# Reading a minibinder interface, mutation by mutation

The target is a bAvd-like domain-containing protein from Planctomycetaceae.

Target sequence: MNVPKTPLFVKTHDFVVWLLKHTQRFPKYLRHSYTNRLEGVAFEFEELILMANTLRGKQRQEFLSLADGKLLCLRGLLRYTIDLTLLGSNQFRFAAECVDELGRLLGAWQKGADR

Starting binder: MKTKRELVEEAIEEVYEYIGPLFEAMFYYNKIKEEAEKKGDKEKAEKAQQKMIQYVFQIMGAHKILKILYSLL

Every structure here is computed, and every effect on binding is an estimate that no experiment has tested.

## 1. H63N

Does predicted binding survive H63N intact? Yes, essentially intact. In the binder's second helix, H63 lies against target F43, E46 and E47 and hydrogen bonds to both glutamates. Asparagine keeps the F43 contact and the bond to E46 but lets go of E47, while other contacts come and go across the interface. A compact polar side chain seems sufficient here. With no clear gain, the starting sequence remains the working design.

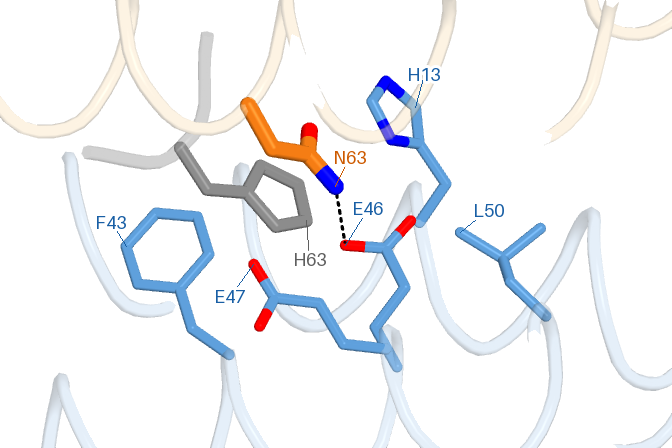
H63N, with the old side chain in gray, the new one in orange, and target residues including F43, E46 and E47 in blue. Throughout, dashed lines are the polar contacts of just the one model drawn; the text follows the consensus of the predictions, so the two can differ.

## 2. H63R

In what direction, if any, would H63R move binding? Downward, according to the prediction. Histidine has a defined seat beside target F43, E46 and E47, but the arginine candidate cannot be placed reliably. A positive charge looks attractive next to glutamates, yet asparagine is tolerated and arginine is not, which suggests that size matters more than charge here. We keep H63.

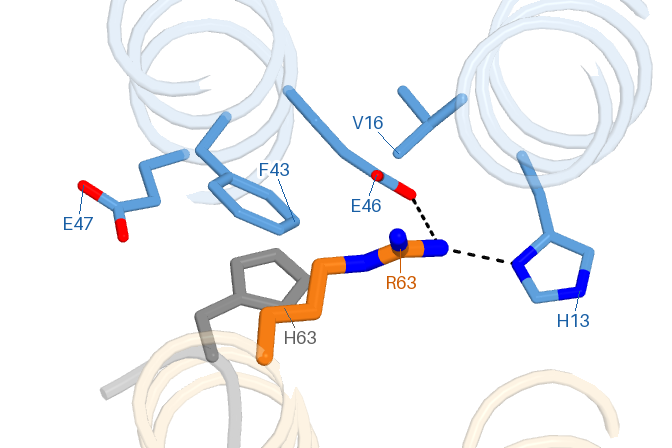
H63R beside target H13, F43, E46 and E47.

## 3. F27R

Assuming the F27R candidate were built, would it beat the working design? Probably not; it is expected to fall short. F27, in the binder's first helix, rests on target F9 and V10, and with arginine there is no convincing model of the complex. The likely trouble is that a hydrophobic patch cannot repay the cost of drawing a charged group out of water. F27 stays.

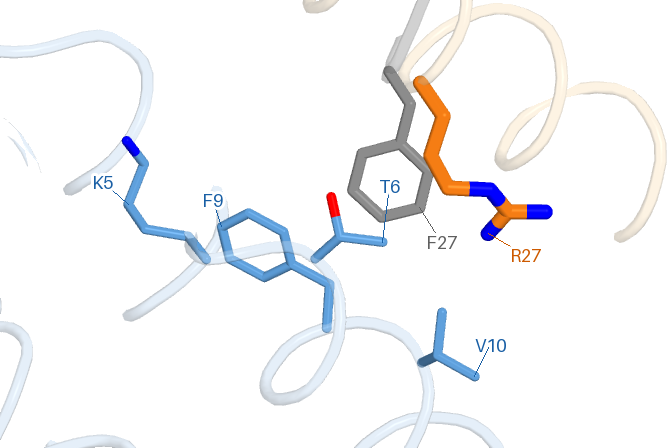
F27R with target K5, T6, F9 and V10.

## 4. V56R

Is the V56R candidate a poorer binder than the working design? Yes, it is predicted to be poorer. The binder's V56 reaches from the second helix to target L50 and T54. Arginine leaves the binding arrangement uncertain, plausibly because a long, charged side chain does not fit where a small, nonpolar one nestles. We keep the valine.

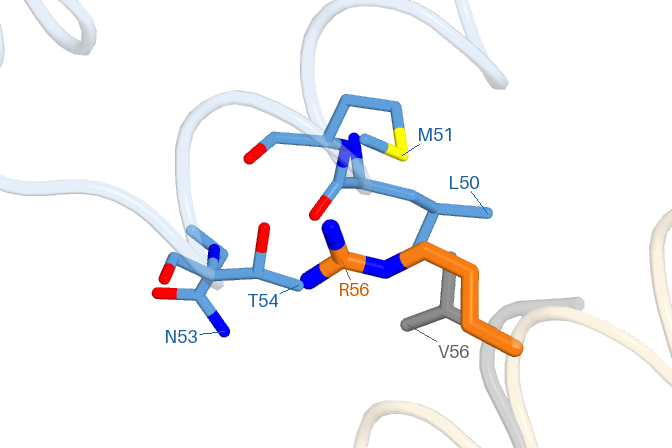
V56R laid onto the earlier design's pose, near target L50, M51, N53 and T54.

## 5. K33R

Does binding come through K33R intact? Yes, and in the prediction it improves greatly. K33, in the binder's first helix, offers only a positive charge close to target R60. Arginine is still near R60, and near target R56 too, but it hydrogen bonds to the backbone of target N53 and T54.

Its broad guanidinium group suits the carbonyls exposed where a helix ends, and those bonds probably outweigh the repulsion. Contacts shift elsewhere as well, with binder V56 now reaching target M51. K33R enters the working design.

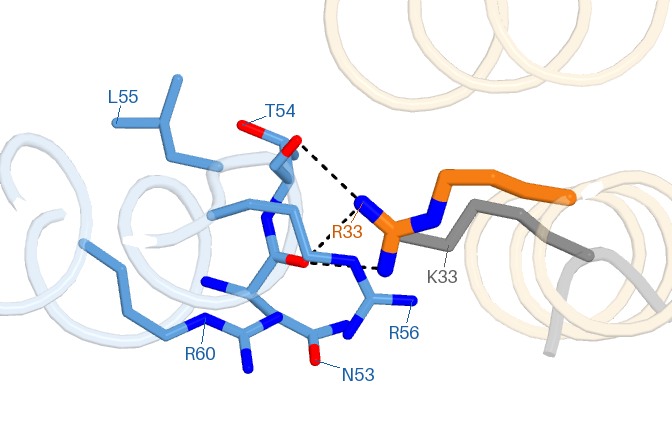
K33R among target N53, T54, R56 and R60.

## 6. Q49H

Which way, if at all, would Q49H move predicted binding? Sharply downward. Q49, in the binder's second helix, hydrogen bonds to the backbone of target T54, whereas histidine simply leans on target T54 and R56. The binder's R33 also loses its backbone bonds to N53 and T54. Fresh packing appears along the first helix, but apparently cannot replace this polar network. Q49 stays.

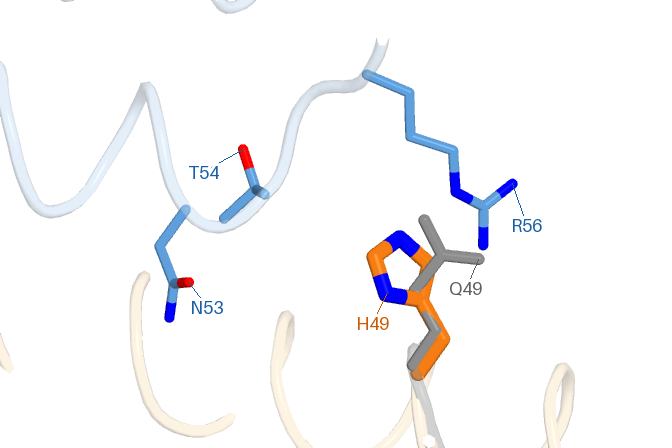
Q49H, with the old binder laid onto the new pose, beside target N53, T54 and R56.

## 7. M60G

If we built the M60G candidate, would it outbind the working design? Probably not; it is predicted to fall far short. M60 extends from the binder's second helix to lie against target E47, and the glycine version finds no dependable placement. Glycine removes the side chain and makes a helix more flexible, so either effect could be responsible. We keep M60.

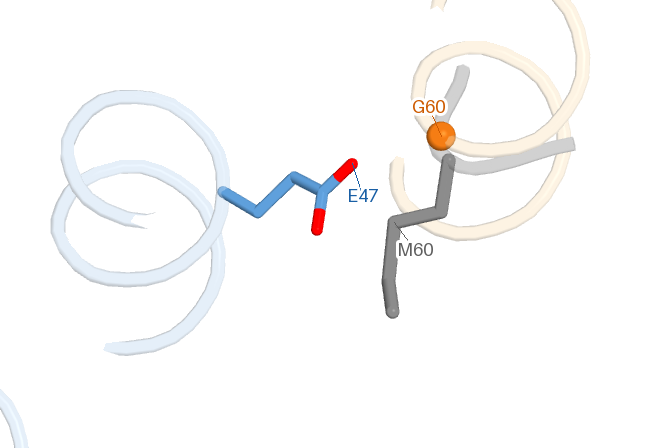
M60G opposite target E47.

## 8. F23T

Does F23T make a poorer binder than the working design? Yes, a much poorer one in the prediction. The ring of F23, in the binder's first helix, meets target L50. With threonine, how the proteins meet becomes unclear. A short, partly polar side chain presumably cannot cover the leucine as an aromatic ring does, and the mutation is dropped.

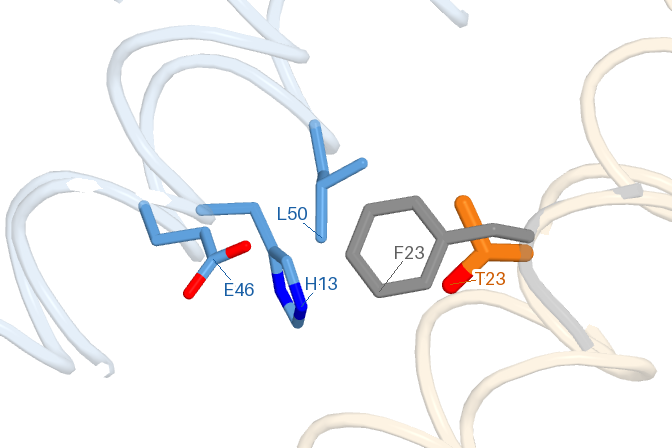
F23T facing target H13, E46 and L50.

## 9. L73Y

Does modeled binding survive L73Y intact? No, it weakens. L73 sits just past the second helix, at the binder's very end, and touches target Q24, as does tyrosine. Farther away, binder F23 picks up target H13 and E46 while binder Y16 loses H13. These contacts do not explain the decline. The leucine stays.

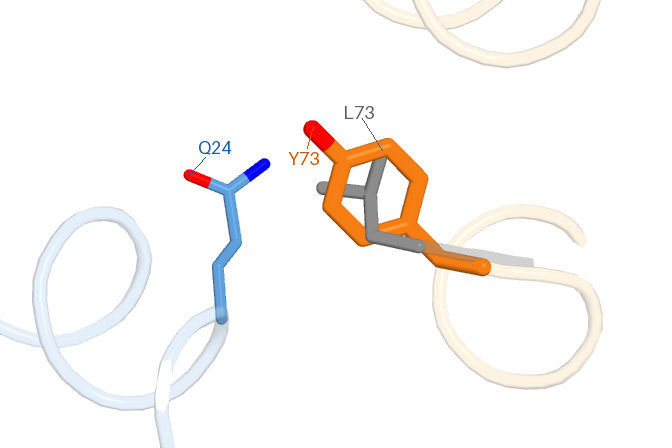
L73Y next to target Q24.

## 10. V56I

In what direction, if any, would V56I move binding? Steeply downward, as computed. Isoleucine meets the same target residues as valine, L50 and M51, but binder R33 loses its bond to the backbone of target T54, and binder M52 also parts from T54.

One added carbon may be enough to wedge the surfaces out of register, despite new packing along the first helix. Taken with V56R, this suggests little spare room at this point on the second helix. We keep V56.

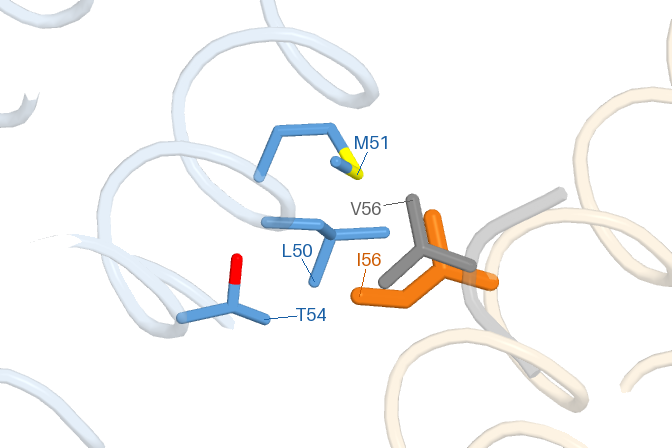
V56I against target L50, M51 and T54.

## 11. M60N

Assuming the M60N candidate were made, would it beat the working design? Probably not; its predicted binding is far weaker. Methionine's contact with target E47 gives way to a complex that cannot be modeled with confidence. Asparagine, like glycine, has less reach than methionine and is a poorer helix former, so the two candidates may share a cause. M60 remains.

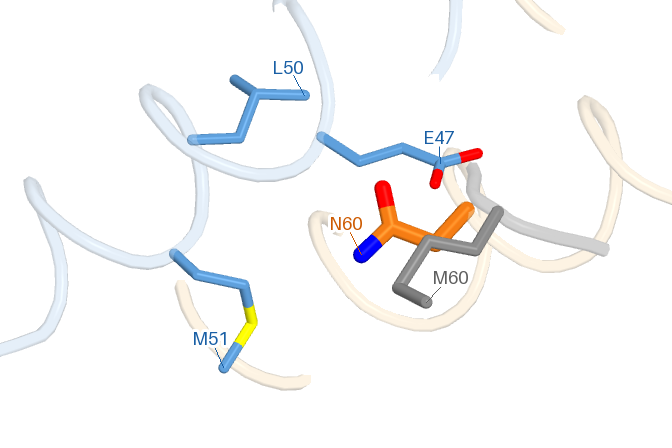
M60N with target E47, L50 and M51.

## 12. M52H

Is the M52H candidate a poorer binder than the working design? No, the two are predicted to be about equivalent. M52, in the binder's second helix, lies along target N53 and T54. Histidine preserves that packing and adds a hydrogen bond to the backbone of target L50. The bond may only repay the cost of shedding water, or be offset by contacts lost elsewhere. The working design keeps methionine.

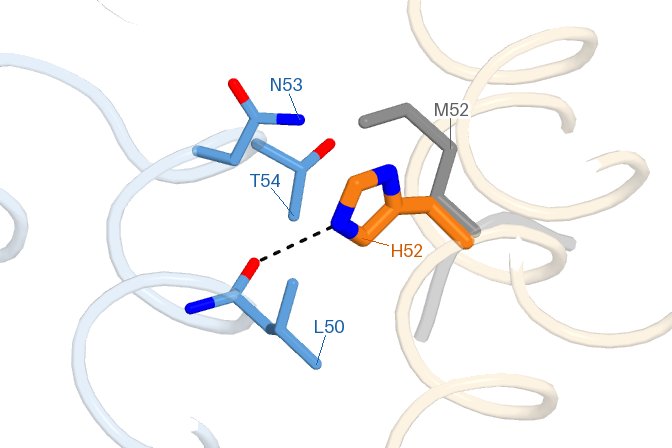
M52H alongside target L50, N53 and T54.

## 13. L66P

Does binding withstand L66P? No, it is predicted to weaken severely. L66, late in the binder's second helix, sits against target F43, and the proline candidate has no trustworthy bound arrangement. Proline lacks the backbone hydrogen that a helix needs, so it probably distorts this stretch as well as removing a hydrophobic contact. L66 stays.

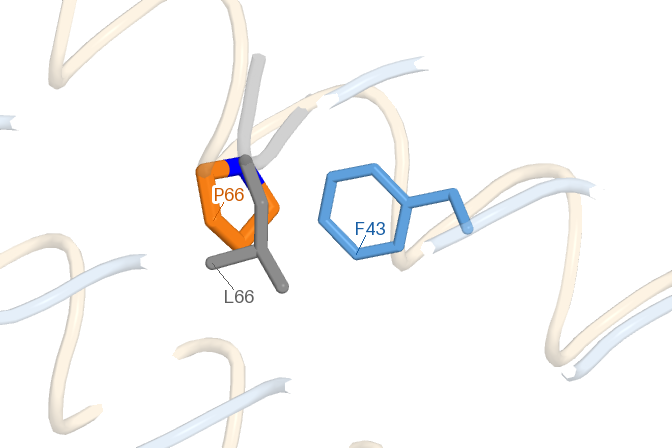
L66P laid onto the earlier design's pose, beside target F43.

## 14. F23G

Where, if anywhere, would F23G take predicted binding? A long way down. Glycine leaves the binder's first helix without the ring that covers target L50, and the complex again becomes uncertain. Threonine and glycine both lack that bulk and both favor helices less, so lost packing and a looser helix are each plausible. We keep F23.

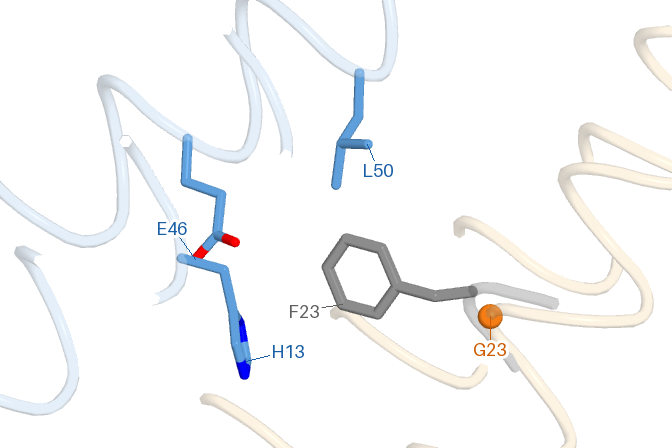
F23G laid onto the earlier design's pose, with target H13, E46 and L50.

## 15. I19M

Were the I19M candidate built, would it outbind the working design? Probably not; they are expected to be even. I19, in the binder's first helix, only grazes target H13, and methionine does no more. Binder Y16 slips away from H13 at no evident cost. Exchanging nonpolar residues at the fringe seems to matter little, and I19 stays.

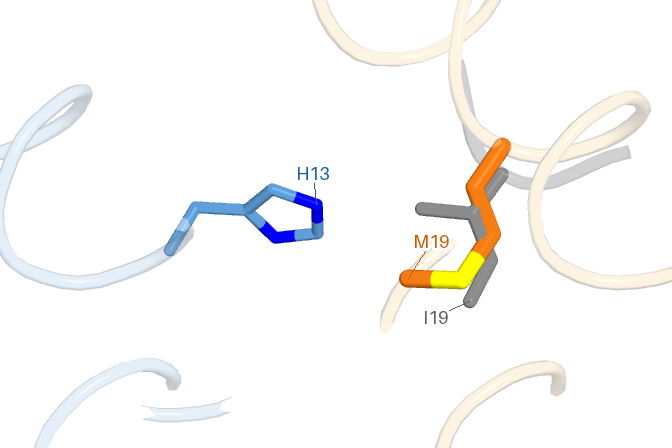
I19M near target H13.

## 16. M26Y

Is the M26Y candidate a poorer binder than the working design? No, it is predicted to be a better one. M26, in the binder's first helix, merely brushes target L50 and N53. Tyrosine settles against target L50 and T54 and hydrogen bonds to N53 and to the backbone of L50.

Binder N30 also gains a bond to target N53, and binder F23 regains target H13 and E46, though binder Y16 and I59 lose contacts. A ring tipped with a hydroxyl appears well matched to this partly greasy, partly polar surface. M26Y joins K33R in the working design.

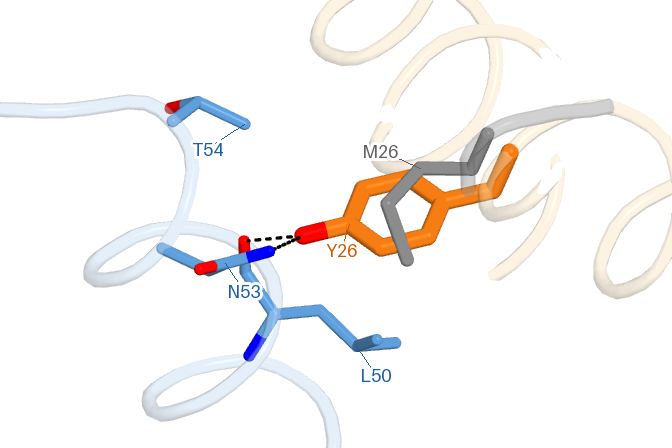
M26Y with target L50, N53 and T54.

## 17. K67R

Does predicted binding survive K67R intact? Yes, it is about unchanged. From the binder's second helix, lysine and arginine both lie across target G40 and F43. The swap is the same as at binder position 33, but here it brings no new hydrogen bond, which may be why it gains nothing. We keep K67.

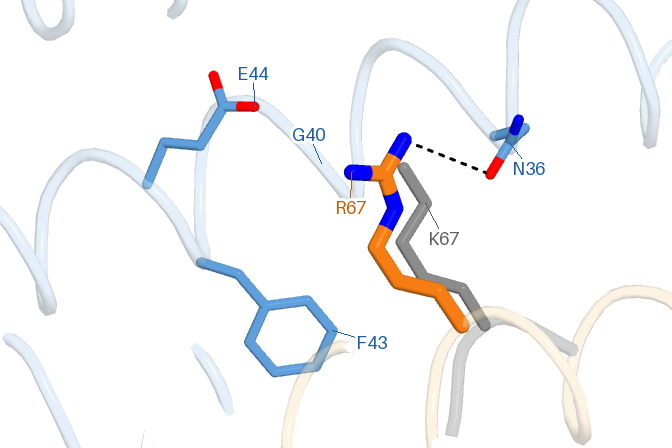
K67R near target N36, G40, F43 and E44.

## What this target wants from a binder

The best design carries K33R and M26Y. Its interface is modeled with confidence, and it is predicted to bind far better than the starting design.

Final binder: MKTKRELVEEAIEEVYEYIGPLFEAYFYYNKIREEAEKKGDKEKAEKAQQKMIQYVFQIMGAHKILKILYSLL

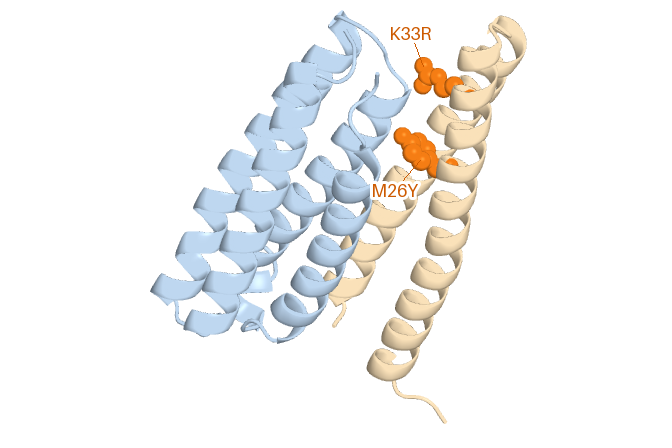
The final complex, with the target in pale blue, the binder in pale orange, and the side chains from M26Y and K33R as orange spheres.

The predictions favor a binder that grips the end of the target helix running through L50, N53 and T54, especially its backbone. On the binder, that means arginine at 33, tyrosine at 26 and glutamine at 49, all supplying hydrogen bonds. Nearby like charge appears tolerable when such bonds form.

Around that site, they favor closely fitted nonpolar side chains on the binder: aromatic rings at 23 and 27 for target L50 and F9, a small valine at 56, a long methionine at 60 and a helix-friendly leucine at 66. Binder position 63 suits a compact polar residue, either histidine or asparagine, while positions 19, 52 and 67 accept the replacements tried without benefit.

They disfavor arginine at binder positions 27, 56 and 63, even slightly more bulk at 56, small residues at 23 and 60, histidine at 49, proline at 66 and tyrosine at 73. Added packing elsewhere is not predicted to make up for disturbing the hydrogen bonds at the end of the target helix.